Scientist: The starting design is a nanobody against a triacylglycerol lipase from Eubacteriales.

The target sequence is: MTADTFYPILMVHGMGFRDRRRLCYWGRIPGVLEENGARVCFGGQDGGGSVESNAAQLRSRLNQVLAETGAEKVNIIAHSKGGLEARYLISSMGCGGKVASLTTLSTPHNGSLTVDKLMRIPIPVVKFGCKAADLWFRLMGDKSPDTFSAINMFKTTSAEKFNIENPDDPQVYYQSFGFVMKGFTSDIAMCLPWLVVHAVEGDNDGLLAPRAVTWTNFMGVYKGGGRRGISHCDEVDLRRRRMDVSGEGDITDFYLHIVSDLKKKGF

The nanobody sequence is: EVQLVESGGGLVQPGRSLTLSCAASGFTSDIRAMGWYRQAPGKQRELVAAIGDLTTYYADSVKGRFTISRDNAKNSIYLQMNSLRPEDTALYYCAALLYSTRRYTYWGQGTQVTVSS

Here is the predicted structure of the unmutated complex.
């Protein structure tokens, strides 16, 4: 089997949906990994909570996964904000001994210059919108939603502070990946956000430019072989469709490659 | 080889001052941040003060009492610790956050600071 890693895989979602919804955050990816021998578990943290609050939920889930599987460690695959939550879990919460590897996909390790500019909007307006989002996330099952704190973490000064407060753990193997769309029409849901980010930072995946997501063991910026590239939504198979034209193929093949590589490294 | 060497620790009475120094060698121009972290017995390591690309950071417990500074000519950072309290007693580590393909953070060996009557 190509994905039968030694440790179970804990998938840590980003901002938005929760793992328990009918519209699963990861689409077909867990099924494909499991068909190829992986043991897949989910983080189950809030969709709109702060990094710190979500990391506390992840710690409880991590301990549950270790108890249920009998494993000593997990391999974490984290998307977007979920990567910061995993780093907080490993570093500030001292869970590095329970994590074999952390793979981050489009995690804004360096913050977003676009968010820096957007936060020039009057703070009361931003906070009002975030409170409305918090109510929606609570209705969707979030335990401790805090959208303002979550978005504020994407400022570049916040990211620098986070990196200083949350140094890497020598027990953990880290790697990071970036993605870009090939144009604003490549993903209809990302059309307008892509244009905003593009005006500030150039090429991006609809929300984040490569500069924002580049971090230790950066494995590259992926576009796929097709005309559309890879959007923030495509990264987690949100639309559950095969990407067109030759090249990398389906996003599920990308995840199989990552997990197969982790297996070859002994994880 | 990247090396961080701390100095200036010792035993001092409450209310007195110490200056910690950290000399860096083997570093290149790719250092993202340098700083001081401390670890008391039985506790996790915590940030004390750091100099990043964008700004300077201090833990709330040391704001107004501690000042971090950098001397690029000597490739060194310093921590001026004033108005020391018994709760400042810890092993103080210098750290550098680098652009690296394998390891992001490099640590010194630490220097002990003890504040007692």
């Amino acid at each position: 089997m190509t994905a039968d890693t030694f440790y179970p895989i804990l998938m840590v979602h980003g901002m938005g949906f929760r793992d328990r919804r009918r519209l699963c955050y990861w689409g077909r990816i867990p099924g494909v990994l499991e068909e190829n021998g992986a043991r897949v578990c989910f983080g189950g943290q809030d969709g709109g909570g702060s990094v710190e609050s979500n990391a506390a939920q992840l710690r409880s889930r991590l301990n549950q996964v270790l108890a249920e599987t009998g494993a000593e460690k997990v391999n974490i695959i984290a998307h977007s904000k979920g990567g910061l939550e995993a780093r907080y879990l490993i570093s500030s919460m001292g869970c590095g001994g329970k994590v074999a590897s952390l793979t981050t996909l489009s995690t804004p390790h360096n913050g977003s210059l676009t968010v820096d500019k957007l936060m020039r909007i009057p703070i009361p307006v931003v906070k009002f919108g975030c409170k409305a989002a918090d109510l929606w996330f609570r209705l969707m099952g979030d335990k401790s939603p805090d959208t303002f704190s979550a978005i504020n973490m994407f400022k570049t000064t916040s990211a620098e502070k986070f990196n200083i407060e949350n140094p890497d753990d020598p027990q953990v193997y880290y790697q990071s990946f970036g993605f870009v769309m090939k144009g604003f029409t490549s993903d209809i849901a990302m059309c307008l956000p892509w244009l905003v980010v593009h005006a500030v930072e150039g090429d991006n995946d609809g929300l984040l430019a490569p500069r924002a997501v580049t971090w230790t063991n950066f494995m590259g910026v992926y576009k796929g072989g097709g005309r559309r590239g890879i959007s923030h939504c495509d990264e987690v198979d949100l639309r559950r469709r095969r990407m067109d034209v030759s090249g990398e193929g389906d996003i599920t093949d990308f995840y199989l490659h990552i997990v197969s590589d982790l297996k070859k490294k002994g994880f | 080889e990247v090396q961080l060497v701390e100095s200036g620790g010792g035993l001092v009475q409450p209310g007195r001052s110490l200056t910690l120094s950290c000399a860096a060698s083997g570093f290149t121009s790719d250092i993202r941040a340098m700083g001081w972290y401390r670890q008391a017995p039985g506790k996790q390591r915590e940030l004390v003060a750091a100099i990043g690309d964008l700004t300077t950071y201090y833990a709330d417990s040391v704001k107004g009492r501690f000042t971090i500074s950098r001397d690029n000519a000597k490739n060194s950072i310093y921590l001026q610790m004033n108005s020391l309290r018994p709760e400042d007693t810890a092993l103080y580590y210098c750290a550098a956050l680098l652009y690296s393909t394998r390891r992001y953070t490099y640590w010194g060996q630490g220097t002990q600071v003890t504040v007692s009557s």

With each chain numbered sequentially, not by an antibody scheme, how does it sit?

Colleague: All structures and outcomes here are computed, not measured. The nanobody covers a helical patch and nearby loops. Its A33, Y37, L47, A50, Y57 and L97 surround target I164, while CDR2 makes several hydrogen bonds to target E160. CDR3 lies against target P167, D168, P170 and W215, and CDR1 reaches target N110.

Scientist: Call the best design so far the reference. What does T105H in CDR3 do?

Colleague: It scores far below the start. The threonine rests against target P167 and hydrogen-bonds to target D168 through both backbone and side chain. With histidine, the binder cannot be placed reliably, perhaps because the ring does not fit where the small hydroxyl does.

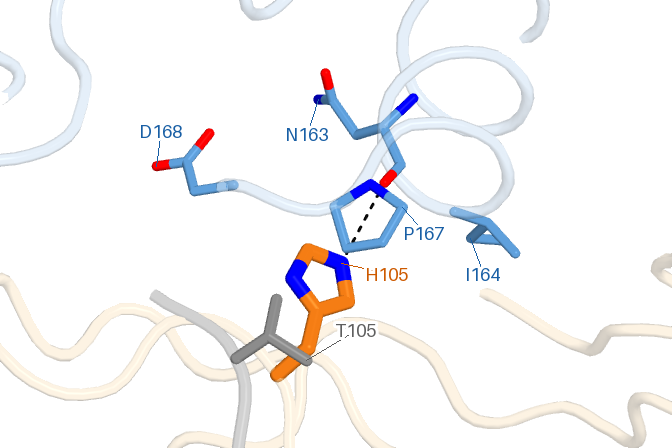
Binder edit T105H beside target N163, I164, P167 and D168, with the old side chain gray, the new one orange and target residues blue. Dashes in these pictures mark polar contacts in a single prediction; the discussion ignores those that don't recur across predictions.

Scientist: And D53K, in CDR2?

Colleague: That design is far inferior by the score. Binder D53 bonds through its backbone to target E160, putting two negative charges close together. Lysine might seem a natural partner for the glutamate, but the predicted placement becomes uncertain, leaving no contacts to explain the loss.

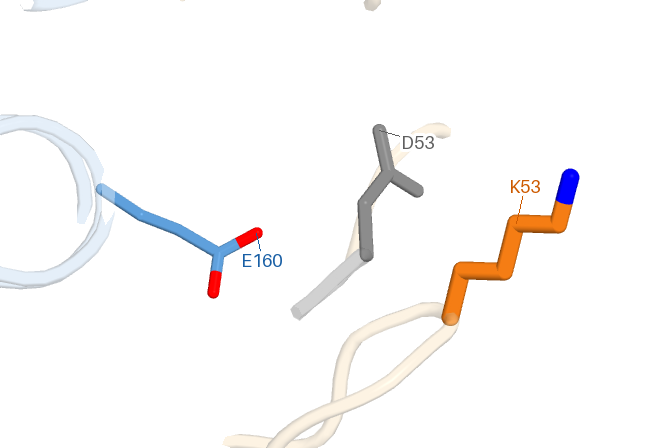
Binder edit D53K, laid onto the earlier pose, near target E160.

Scientist: What about Y57L in the same loop?

Colleague: It scores far above the start and becomes the reference. Tyrosine hydrogen-bonds to target E160 and the backbone of target T157. Leucine gives up those bonds but stays against target K161 and I164. Binder T55 now touches target T157 and adds a bond to E160, and binder L97 meets target N163. The smaller hydrophobic side chain may let its neighbours settle closer.

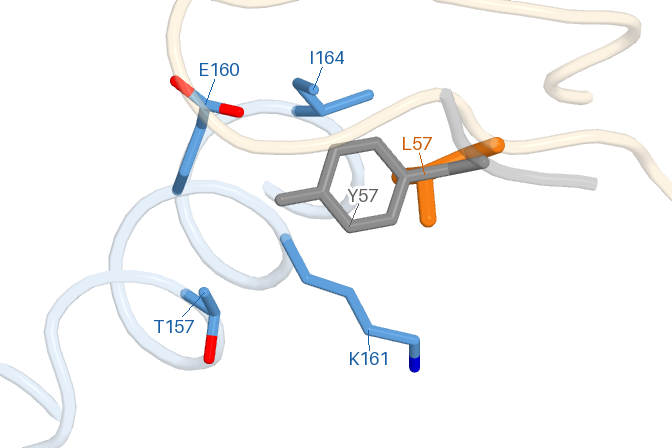
Binder edit Y57L with target T157, E160, K161 and I164.

Scientist: How does R102N in CDR3 fare?

Colleague: It is superior by the score, so the reference now carries both Y57L and R102N. Arginine only grazes the target. In a shifted pose, asparagine lies against target W215, hydrogen-bonds to T216 and pairs backbone to backbone with D168. Binder R32 gains contact with target W215, and binder Y104 bonds to the backbone of target I164, although binder Y37 and L47 lose contacts there. A short polar side chain seems to suit these target loops.

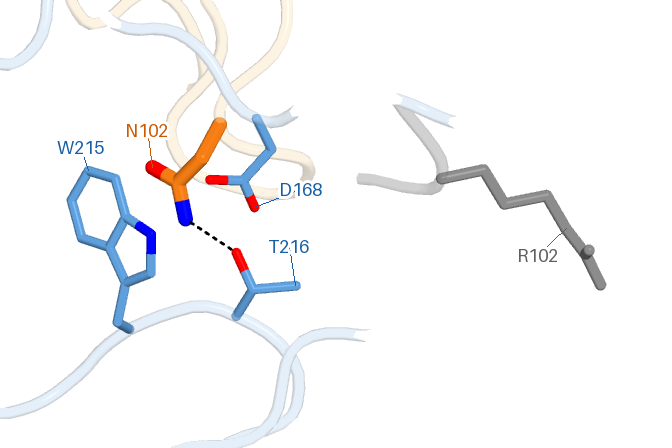
Binder edit R102N with target D168, W215 and T216, the old binder laid onto the new pose.

Scientist: What happens with N102M?

Colleague: It scores below the reference. Methionine touches target N217 and makes a backbone bond to T216, but loses the asparagine's contacts with target D168 and W215. The pose shifts and binder Y37 and L47 regain their contacts with target I164, which apparently does not compensate.

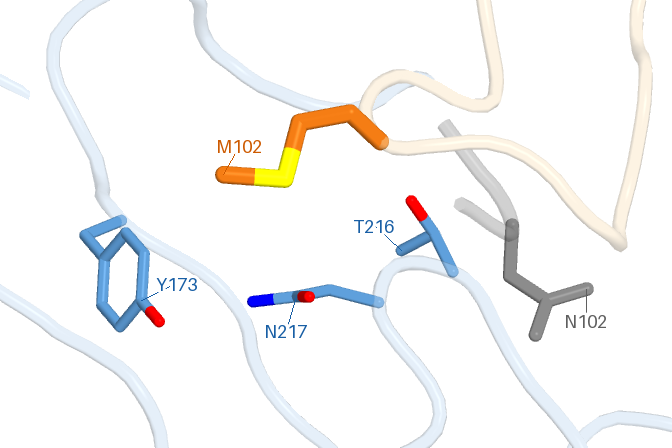
Binder edit N102M with target Y173, T216 and N217, the old binder laid onto the new pose.

Scientist: And R32I, in CDR1?

Colleague: By the score, it is inferior. Arginine hydrogen-bonds to target N110 and leans on W215, whereas isoleucine merely brushes target E160. A short, branched hydrocarbon cannot make that bond and probably lacks the reach for the ring.

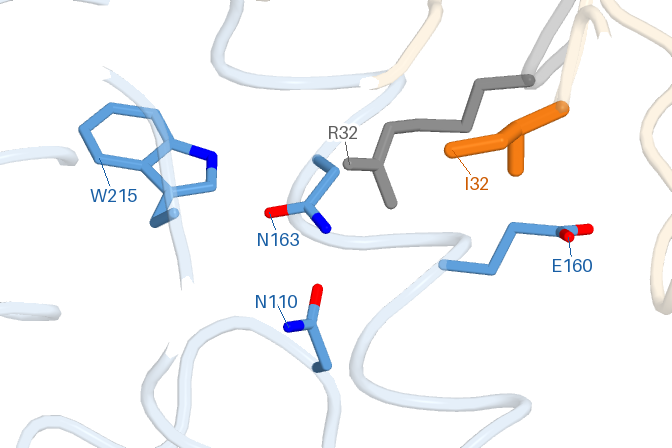
Binder edit R32I with target N110, E160, N163 and W215.

Scientist: What does R103W do in CDR3?

Colleague: The design falls far below the reference in score. Arginine lies along target D168 and P170, while tryptophan hardly reaches D168 and the pose moves. A flexible, positive side chain plausibly suits this acidic spot better than a rigid ring.

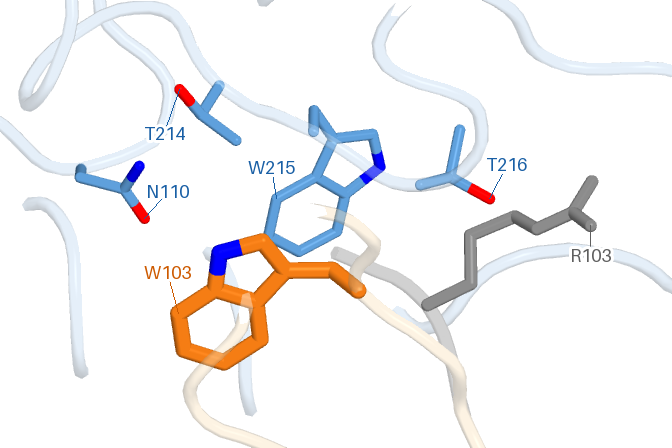
Binder edit R103W with target N110, T214, W215 and T216, the old binder laid onto the new pose.

Scientist: How about T55S in CDR2?

Colleague: It scores about level, so threonine stays. Serine keeps both hydrogen bonds to target E160 and touches target K161 instead of T157. Binder N102 also trades its bond to target T216 for one to the backbone of N163. The shared hydroxyl seems to matter more than threonine's methyl group.

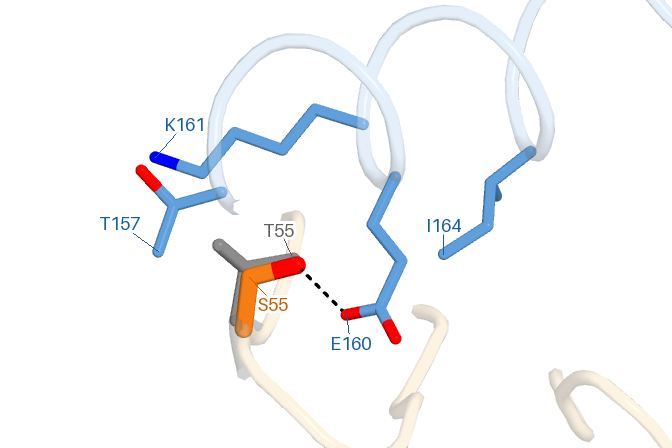
Binder edit T55S with target T157, E160, K161 and I164.

Scientist: What comes of R32Q in CDR1?

Colleague: That one scores below the reference. Glutamine is polar, yet it only skims target N110 and E160, losing the arginine's bond and its contact with target W215. Binder N102 also loses its bond to target T216. Polarity alone appears insufficient.

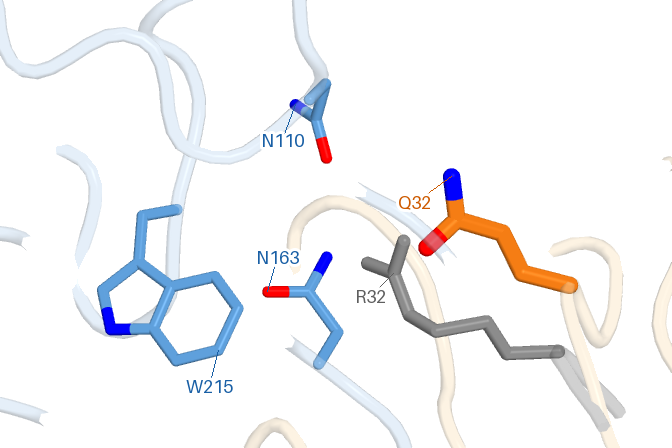
Binder edit R32Q with target N110, N163 and W215.

Scientist: And D53S in CDR2?

Colleague: The score is essentially unchanged, and aspartate stays. Serine keeps the backbone bond to target E160, adds a side-chain bond and removes the like charge. That looks favorable but brings no clear gain, suggesting the repulsion costs little.

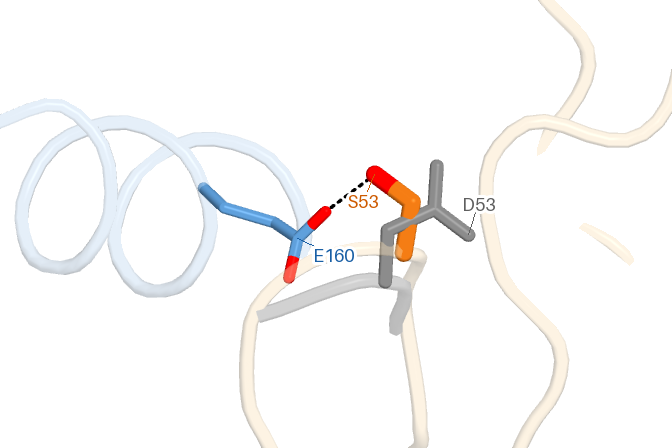
Binder edit D53S with target E160.

Scientist: What about G52N next door?

Colleague: It is far inferior by the score. Neither residue makes much contact, but with asparagine the pose shifts. Binder A33 leaves target I164, binder R32 leaves target W215 for a salt bridge with E160, and binder D53 loses its backbone bond. Glycine may allow a tight fit or a backbone shape that the loop needs.

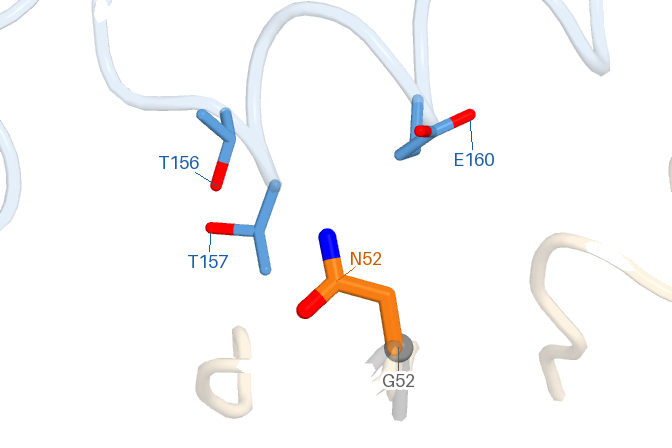
Binder edit G52N with target T156, T157 and E160, the old binder laid onto the new pose.

Scientist: How does L54N in that loop compare?

Colleague: It scores far below the reference. Leucine nestles against target T156, T157 and E160, while asparagine keeps only the backbone bond to E160. The pose moves, and binder T55 loses its contact with target T157 and its backbone bond to E160. The two side chains are similar in size, so leucine's nonpolar surface is probably what counts.

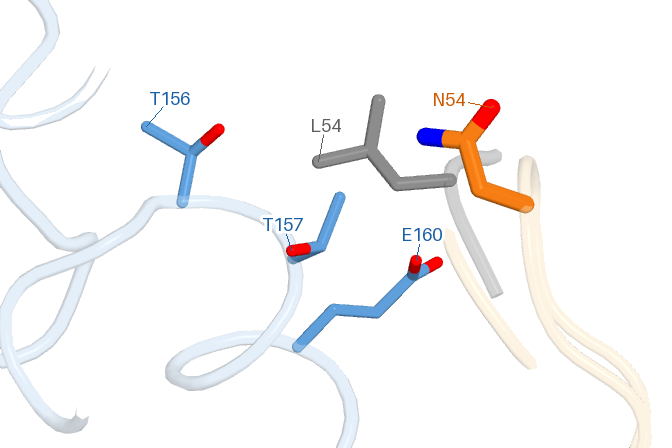
Binder edit L54N with target T156, T157 and E160.

Scientist: And G52D?

Colleague: By the score, it is far inferior. Glycine sits at the edge of contact with target E160 and I164, and with aspartate no dependable pose emerges. Repulsion from E160 could contribute, but neutral asparagine also fares badly, which points toward crowding or loop shape.

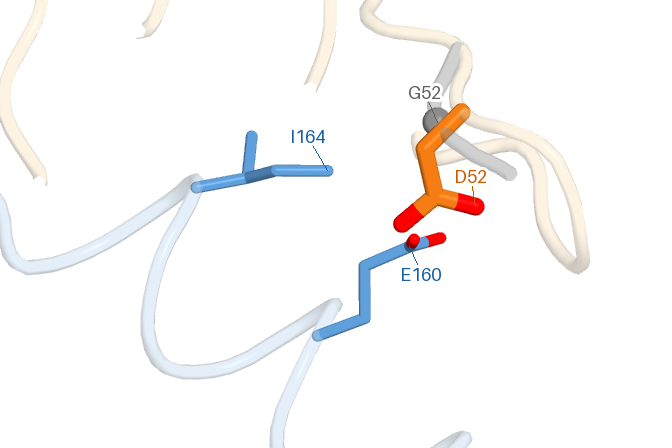
Binder edit G52D, laid onto the earlier pose, near target E160 and I164.

Scientist: What does R32K do in CDR1?

Colleague: It scores on a par with the reference, which keeps arginine. Lysine loses the bond to target N110 and only grazes W215, so the contacts do not explain the tie. Since isoleucine and glutamine both score lower, a long, positive side chain may matter more than that particular bond.

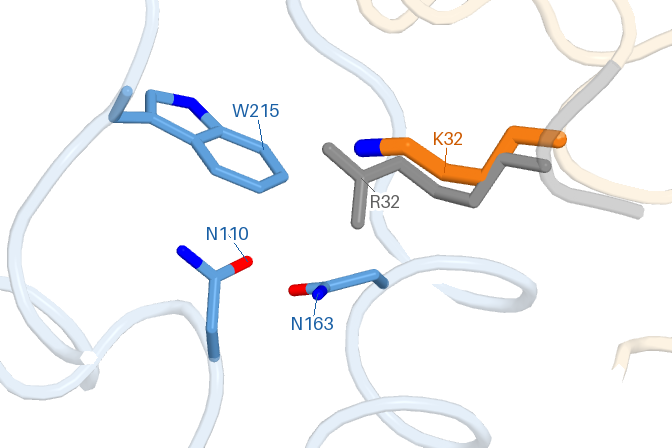
Binder edit R32K with target N110, N163 and W215.

Scientist: How about Y104D in CDR3?

Colleague: This design scores far below the reference. Tyrosine bonds to the backbone of target I164 and rests on P167. Aspartate touches target W215 instead and brings its negative charge near target D168, a likely source of repulsion. In the shifted pose, binder L97 loses target I164, and binder N102 loses its contacts with target D168 and W215.

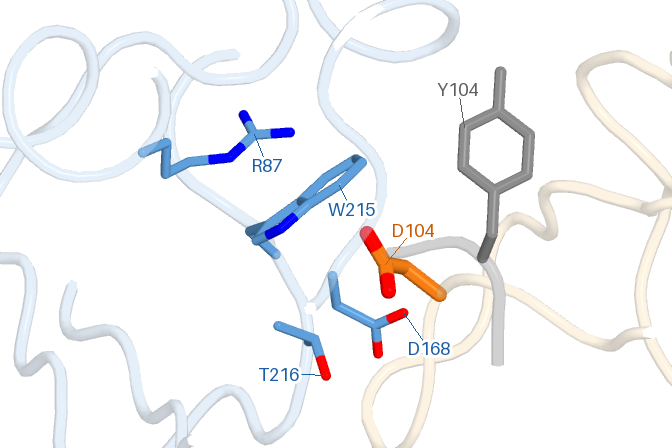
Binder edit Y104D with target R87, D168, W215 and T216, the old binder laid onto the new pose.

Scientist: And N102F in the same loop?

Colleague: It is far inferior by the score. Phenylalanine makes just a backbone bond to target T216, giving up target D168 and W215. The pose shifts, and binder R32, R103 and Y104 each lose a contact. As with arginine and methionine, a larger side chain seems unable to tuck in as asparagine does.

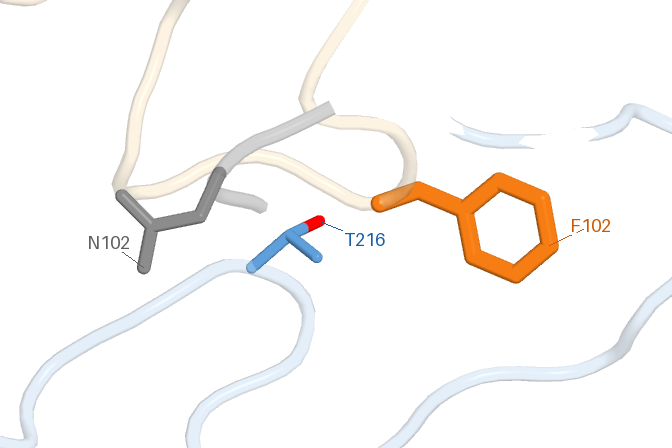
Binder edit N102F with target T216, the old binder laid onto the new pose.

Scientist: Which design is best overall?

Colleague: The one carrying Y57L and R102N. It scores far above the start, and its interface is predicted with confidence.

Its sequence is: EVQLVESGGGLVQPGRSLTLSCAASGFTSDIRAMGWYRQAPGKQRELVAAIGDLTTLYADSVKGRFTISRDNAKNSIYLQMNSLRPEDTALYYCAALLYSTNRYTYWGQGTQVTVSS

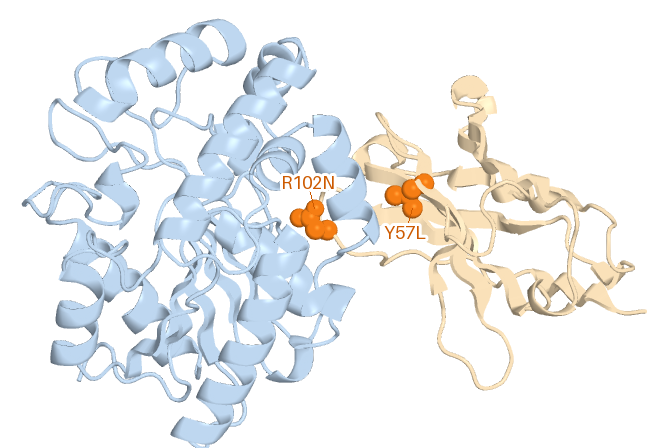
The whole final complex, target pale blue and binder pale orange, with the changed binder side chains L57 and N102 as orange spheres.

Scientist: So what does this target want from a binder?

Colleague: The predictions favor compact hydrophobic side chains around target I164, supplied by binder A33, A50, L57 and L97, though only position 57 is varied here. Around target E160, they favor a CDR2 with glycine at 52, leucine at 54 and a small hydroxyl side chain at 55. Binder position 53 accepts aspartate or serine.

In CDR3, they favor asparagine at 102 against target D168, W215 and T216, arginine at 103 along target D168 and P170, and tyrosine at 104 reaching the backbone of target I164. Binder position 32 does best with arginine or lysine.

On the binder, they disfavor asparagine or aspartate at 52, lysine at 53, asparagine at 54, large side chains at 102, tryptophan at 103 and aspartate at 104. Histidine at 105 is also one to avoid, at least in the starting design.